Substitutions in a minibinder against a MarR family regulator

A tryptophan stood out on one helix of the target site, with acidic side chains nearby and a pair of arginines further along the surface. The target was a DNA-binding MarR family transcriptional regulator from Actinomycetes, and its partner was an 87-residue helical minibinder.

Target sequence: MEDDSEETGLLWPVFNAFVRVETEVWNALDARLRSEHQLTLGRVETMQVLQDIGPCRVNDIAEALVITVGGVSKIVDRVEAAGHCRRRSHPDDRRSSLVELTPAGRRALARATGTLEAELSARWEGVLTLRQLQQLRTILGRLRPAAPSLTTNEKRNS

Starting binder sequence: SNIRIGHEDRYLFFDIQNDVFLKALARYKELGDRFTDEEAEALVERLVKKGVAEFQREYPQYSIKELEELMKRMVLESLEDEKRLQQ

Predicted complex (target, then binder):
């Protein structure tokens, strides 16, 4: 039952490494976007979700970004005020809205993506090989919970 | 004060902070040398109070005073950096 293996002692340091890398990179990306495009990384990530999923509800964006619905709703308001997205009535439920990128939003996102790629390249070029990046992406994917479907992934671990 | 904004809460906080900064920067660009440090601090303080009120309504767990001090410091530092680049 008790497990004091070397693997258990590694879990907390690995978690802390995630936190430090994410925080440092997130802050650097945000700073460059503000400087070069007058956009925050939060806005850009919101716009990326809209590009990837297409027209969707605020709840769908909140789920994709793993943040609160209330927080995303306010960010979407600000993105809309900047002319980068718009709301329209949901065809199947008029009490809800679909959010989608405008042409101006797509152009702003395209420019911002160039900055993001440049900053990530500057930080990681020569640090990781392409194979290592692919392995990291796979490992990170394994660490995320499966889609919310309990019938497929529900097994007892005792 | 060492207030820390939670990982998921930073999206709105930094968006508001950036809006405050851009408004203050616009005033600096309009007035140039006539935009004194005293006027900058007063404008930033007013904008920060409005922005923190918006943030705090969504995230009521944070101290209003600590949020205001943090955001004011960040905005004033960014303005000072911008002034140096303009010179």
């Amino acid at each position: 039952m008790e497990d004091d293996s070397e693997e258990t002692g590694l879990l907390w340091p690995v978690f802390n490494a995630f936190v430090r890398v994410e925080t440092e990179v997130w802050n650097a990306l945000d700073a460059r976007l503000r400087s070069e495009h007058q956009l925050t990384l939060g806005r850009v990530e919101t716009m990326q979700v809209l590009q990837d999923i297409g027209p969707c509800r605020v709840n769908d964006i909140a789920e994709a970004l793993v943040i609160t619905v209330g927080g995303v709703s306010k960010i979407v308001d600000r993105v809309e005020a900047a002319g980068h997205c718009r709301r329209r009535s949901h065809p199947d439920d008029r009490r809800s809205s679909l959010v989608e990128l405008t042409p101006a939003g797509r152009r702003a996102l395209a420019r911002a993506t160039g900055t993001l790629e440049a900053e990530l390249s500057a930080r990681w070029e020569g640090v990781l090989t392409l194979r290592q990046l692919q392995q990291l992406r796979t490992i990170l994917g394994r660490l995320r919970p499966a889609a919310p479907s309990l019938t497929t992934n529900e097994k007892r671990n005792s | 004060s060492n207030i820390r904004i939670g990982h998921e809460d930073r999206y709105l906080f930094f968006d508001i902070q950036n809006d405050v900064f851009l408004k203050a920067l616009a005033r600096y660009k309009e007035l140039g040398d006539r935009f004194t440090d005293e006027e900058a601090e007063a404008l930033v303080e007013r904008l920060v109070k409005k922005g923190v009120a918006e943030f705090q309504r969504e995230y009521p767990q944070y101290s209003i005073k600590e949020l205001e001090e943090l955001m004011k410091r960040m905005v004033l530092e960014s303005l000072e950096d911008e002034k140096r680049l303009q010179q």

All structures and binding effects described here were predicted by computation, and none was measured in an experiment.

In the starting model, the binder's first helix made most of the contacts. Its Arg10 and Phe14 lay against that tryptophan, target Trp26, its Tyr11 hydrogen-bonded to target Glu45, and its Asp15 paired with target Arg43 and Arg78. Each mutant was made from the best design so far, called the template, and compared with it.

1. E8W was predicted to bind worse. Glu8, in the binder's first helix, had rested against Ile67 in a target loop. With tryptophan there, the complex could not be modelled reliably. The large ring may have been hard to accommodate beside the loop, but that was only an inference. The starting design remained the template.

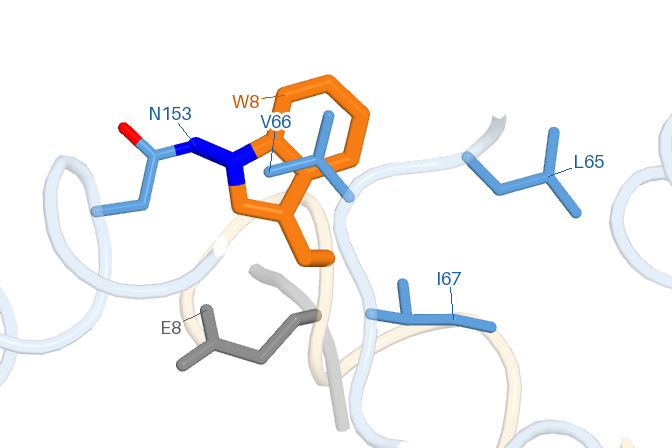
E8W is shown near target Leu65, Val66 and Ile67, with the old side chain in gray, the new one in orange and the target's residues in blue. Each close-up shows one of several predicted models, with close polar atoms joined by dashes; the text follows the consensus of the predictions, so the two can differ.

2. E54D ranked lower and was dropped. Glu54, on the binder's second helix, had formed a salt bridge with target Arg78, and the mutant gave no trustworthy placement for comparison. Aspartate kept the charge but was one methylene shorter, so it may have lacked the reach.

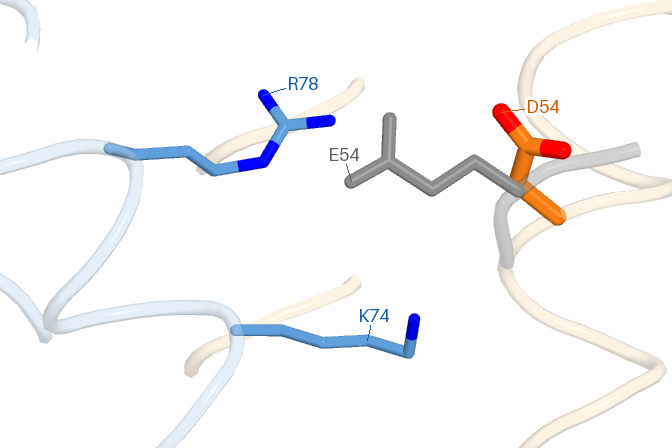
E54D is shown with target Lys74 and Arg78.

3. F14S was predicted to bind better. Phe14, in the first helix, had leaned on target Trp26 and Arg34, with a backbone hydrogen bond to the latter. Serine hydrogen-bonded to target Asp30 and Arg34 and touched Thr40, suggesting that a small hydroxyl suited this polar patch better than a bulky ring. Elsewhere, binder Glu8 gained hydrogen bonds to target Thr68, while binder Gln17 lost its bond to Arg34. This mutant became the template.

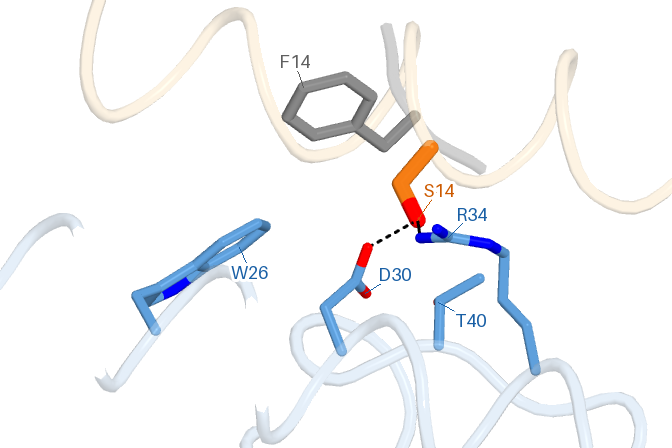
F14S is shown among target Trp26, Asp30, Arg34 and Thr40.

4. M74H left the ranking about the same. Met74, on the binder's third helix, had only grazed target Arg34, and histidine found no lasting contact. Binder His7 gained a hydrogen bond to target Glu22 while binder Glu58 lost a salt bridge to target Lys74, changes that may have offset each other. The template kept its methionine.

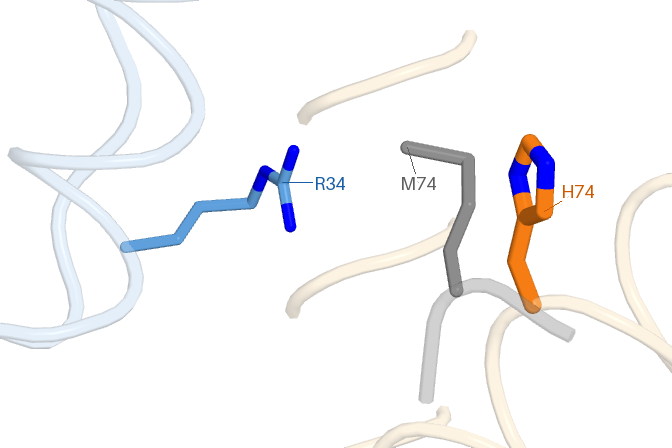
M74H is shown beside target Arg34.

5. R10M/L22A was disfavored by the calculation. In the first helix, methionine preserved Arg10's contact with target Trp26 but could not replace its salt bridge to target Glu22. Further along, alanine gave up Leu22's contact with target Gln38. Either loss could have mattered, since the substitutions were not tested separately, and neither was kept.

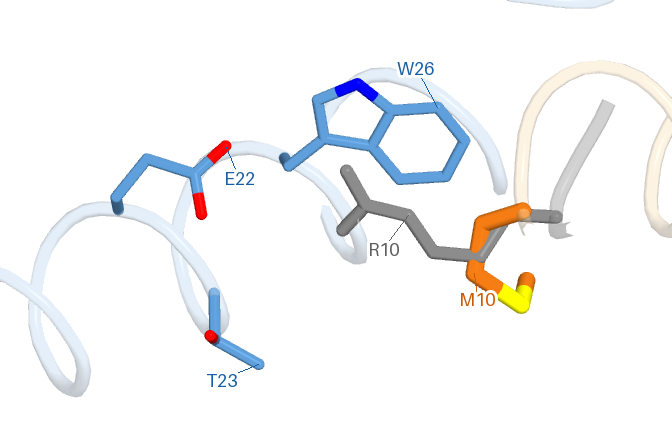
R10M is shown with target Glu22, Thr23 and Trp26.

6. D15Y ranked far lower. In the template, binder Asp15 hydrogen-bonded to target Thr40, formed a salt bridge with Arg43 and lay against Arg78. The mutant yielded no dependable bound structure. Tyrosine removed a negative charge and added bulk at a positively charged site, and both probably counted against it.

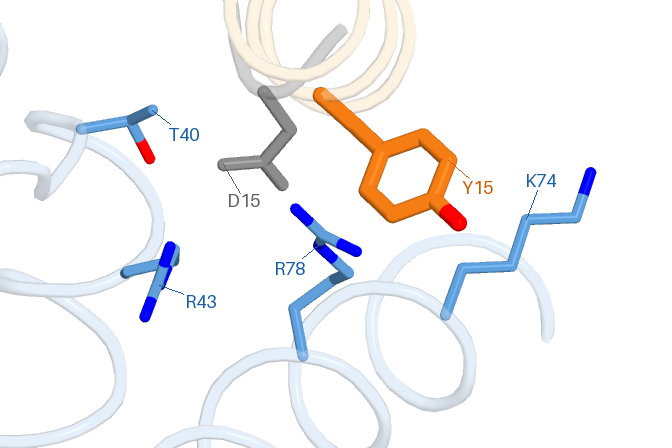
D15Y is shown with target Thr40, Arg43, Lys74 and Arg78.

7. D15A was predicted to be harmful. Alanine merely brushed target Thr40 and Arg78, having lost the aspartate's hydrogen bond and salt bridge, and binder Glu8 also let go of target Thr68. Because so small a side chain was unlikely to crowd anything, the result pointed to the value of the carboxylate itself. Asp15 stayed.

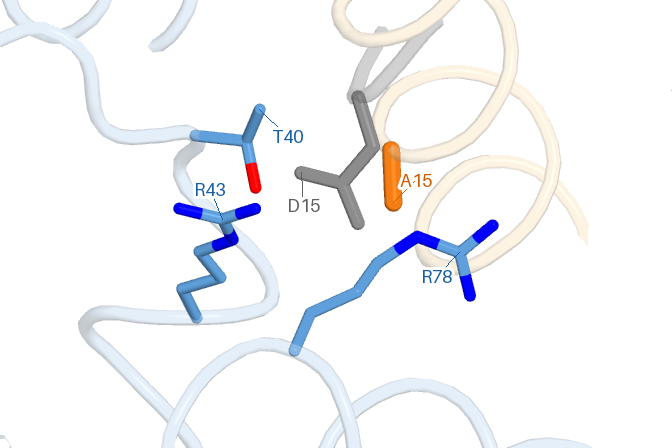
D15A is shown with target Thr40, Arg43 and Arg78.

8. R4P was predicted to be harmless but brought no gain, and it was not carried forward. Arg4, in the loop before the binder's first helix, had made only glancing contact with target Val19 and Thr23, and proline made none that persisted. Binder Tyr11 gained a hydrogen bond to target Trp26 as binder Glu8 lost its hold on target Thr68, with little apparent net effect.

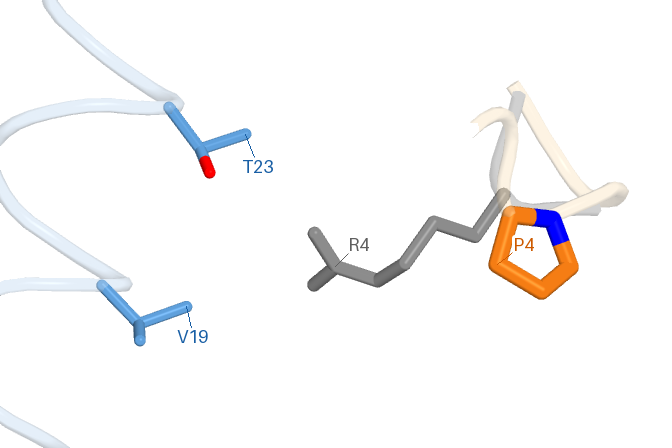
R4P is shown near target Val19 and Thr23.

9. D15Q was predicted to bind far worse, and the binder could not be placed with confidence. Glutamine could in principle have hydrogen-bonded to target Thr40 as Asp15 did, but its neutral amide could not form the salt bridge with target Arg43. Polarity alone seemed insufficient here, and the template was unchanged.

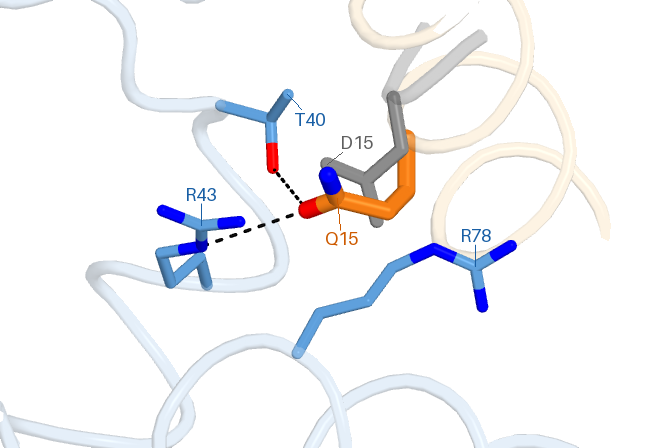
D15Q is shown alongside target Thr40, Arg43 and Arg78.

10. D15W was strongly disfavored by the calculation and was discarded. No reliable model emerged to show what became of the contacts with target Thr40, Arg43 and Arg78. As with tyrosine, a large uncharged ring was presumably a poor substitute for an acid beside these arginines.

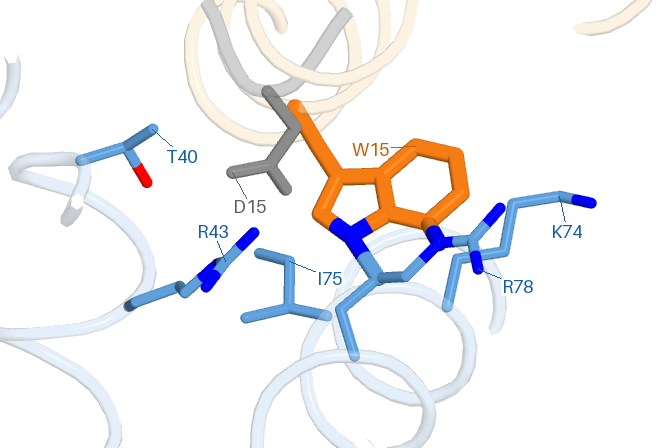
D15W is shown among target Thr40, Arg43, Lys74, Ile75 and Arg78.

11. D15E ranked far higher and became the template. Glutamate retained the hydrogen bond to target Thr40 and the salt bridge to Arg43, added a salt bridge to Arg78, and nestled against each of them. Binder His7 also gained hydrogen bonds to the backbone of target Leu65 and Val66, and binder Ser14 met target Trp26. The extra methylene probably let the acid engage the arginines more fully. Given how the similarly sized glutamine had fared, length appeared useful only together with charge.

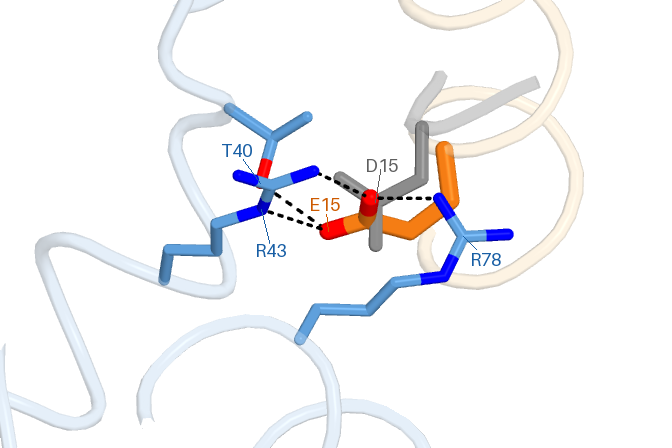
D15E is shown with target Thr40, Arg43 and Arg78.

12. M74N was favored by the calculation and was carried forward. In this template, binder Met74 lay against target Asn27, whereas asparagine only skimmed target Arg34, and binder Phe21 lost contact with target Ser35. These contacts did not explain the gain. Nor was polarity an obvious answer, since histidine had made no difference in an earlier template.

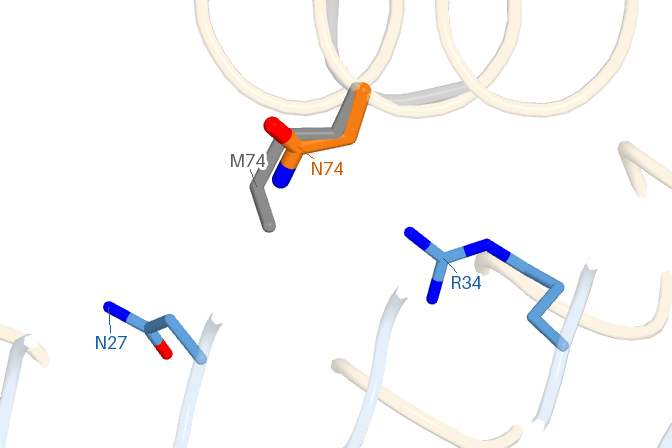
M74N is shown with target Asn27 and Arg34.

13. D81A ranked about level with the template and was not adopted. At this third-helix position, aspartate and alanine alike scarcely reached target Ser35. Unlike the acid at binder position 15, this one had no salt bridge with the target to lose, which probably explained the tolerance.

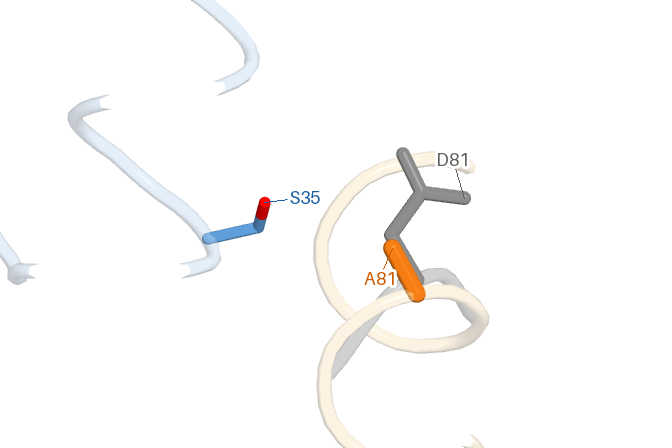
D81A is shown beside target Ser35.

14. D9A/E82Y was predicted to be helpful, and both substitutions entered the template. Position 9, in the binder's first helix, had no stable target contact before or after. In the third helix, Glu82 had lightly touched target Ser35, and tyrosine lightly touched Ser35 and Gln38. Elsewhere, binder Phe21 regained its contact with Ser35, and binder Leu25 settled against Gln38. That edge of the interface may have seated more closely, but neither substitution could be credited alone.

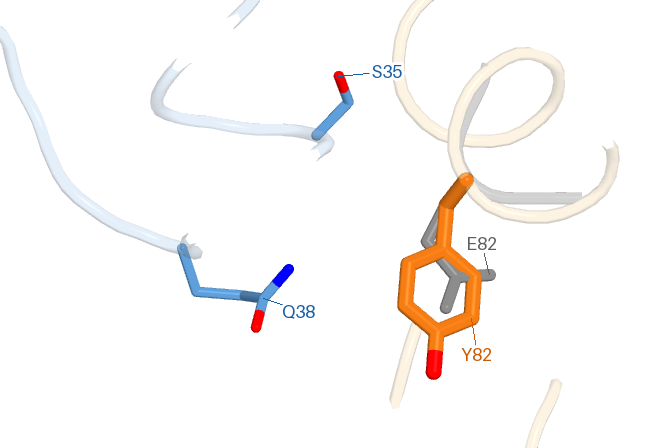
E82Y is shown with target Ser35 and Gln38.

15. L85R was predicted to bind about as well as the template. Leu85, late in the third helix, had rested on target Glu36. Arginine kept that contact and added a salt bridge, but it also brought its positive charge close to target Arg32. Attraction and repulsion may have cancelled, and leucine was retained.

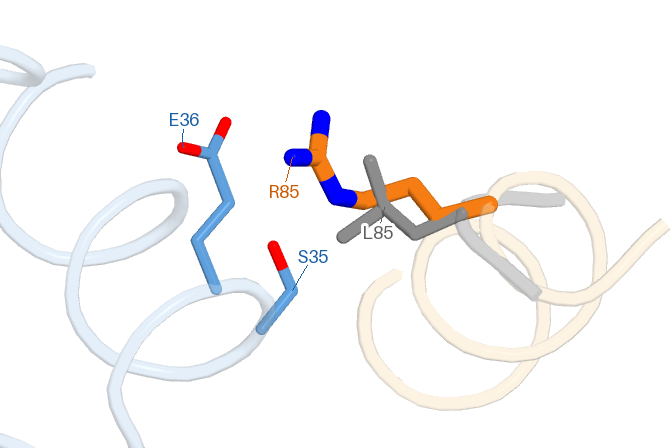
L85R is shown near target Ser35 and Glu36.

16. R4K made no appreciable difference to the ranking and was not kept. Binder Arg4 now lay against target Val19, which lysine touched only faintly. Together with the proline result, this suggested that little depended on this loop side chain.

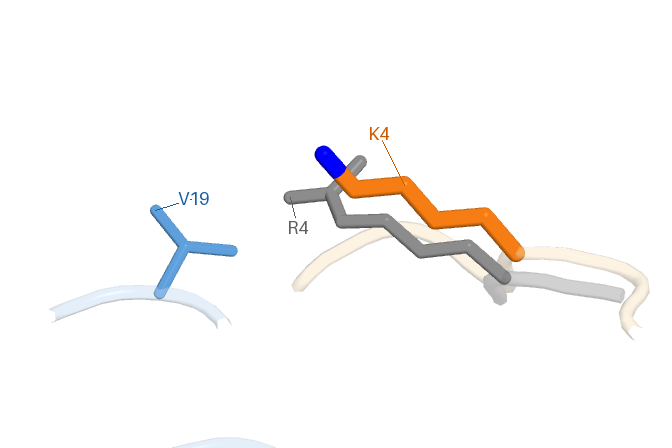
R4K is shown beside target Val19.

The best design overall was mutant 14, which carried D9A/F14S/D15E/M74N/E82Y. It ranked far higher than the start, and its interface was modelled with confidence.

Final binder sequence: SNIRIGHEARYLFSEIQNDVFLKALARYKELGDRFTDEEAEALVERLVKKGVAEFQREYPQYSIKELEELMKRNVLESLEDYKRLQQ

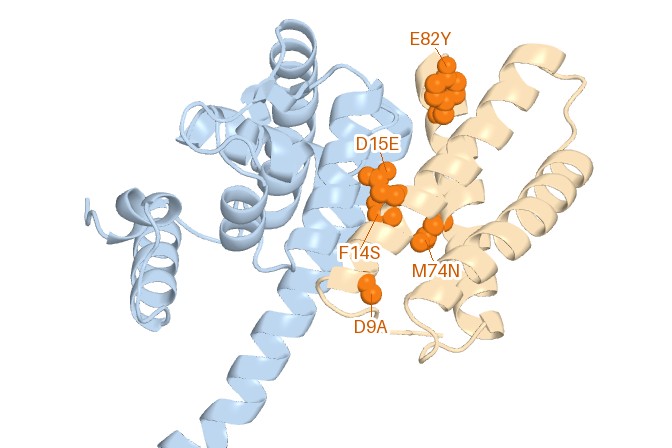
The whole final complex is shown with the target in pale blue, the binder in pale orange and the side chains that differ from the start as orange spheres.

Above all, the predictions favored glutamate at binder position 15, an acid long enough to engage target Thr40, Arg43 and Arg78 together. At position 14 they preferred a small hydrogen-bonding serine to phenylalanine, facing target Asp30. The first helix carried much of the remaining interface: Glu8 lay on the target loop at Ile67 and Thr68, Arg10 paired with target Glu22 beside Trp26, and Tyr11, never varied, sat among target Trp26, Ile67 and Ile75 while bonding to Glu45. The binder's hydrophobic Phe21, Leu22 and Leu25 covered target Arg34, Ser35 and Gln38. At the margins, the calculation favored binder Asn74 and the combination of Ala9 with Tyr82, for less clear reasons, and was indifferent to the substitutions tried at positions 4, 81 and 85.

The predictions argued against every uncharged residue tried at binder position 15, especially glutamine and the aromatics. They also disfavored tryptophan at position 8, a shorter acid at position 54, and giving up Arg10 and Leu22 together.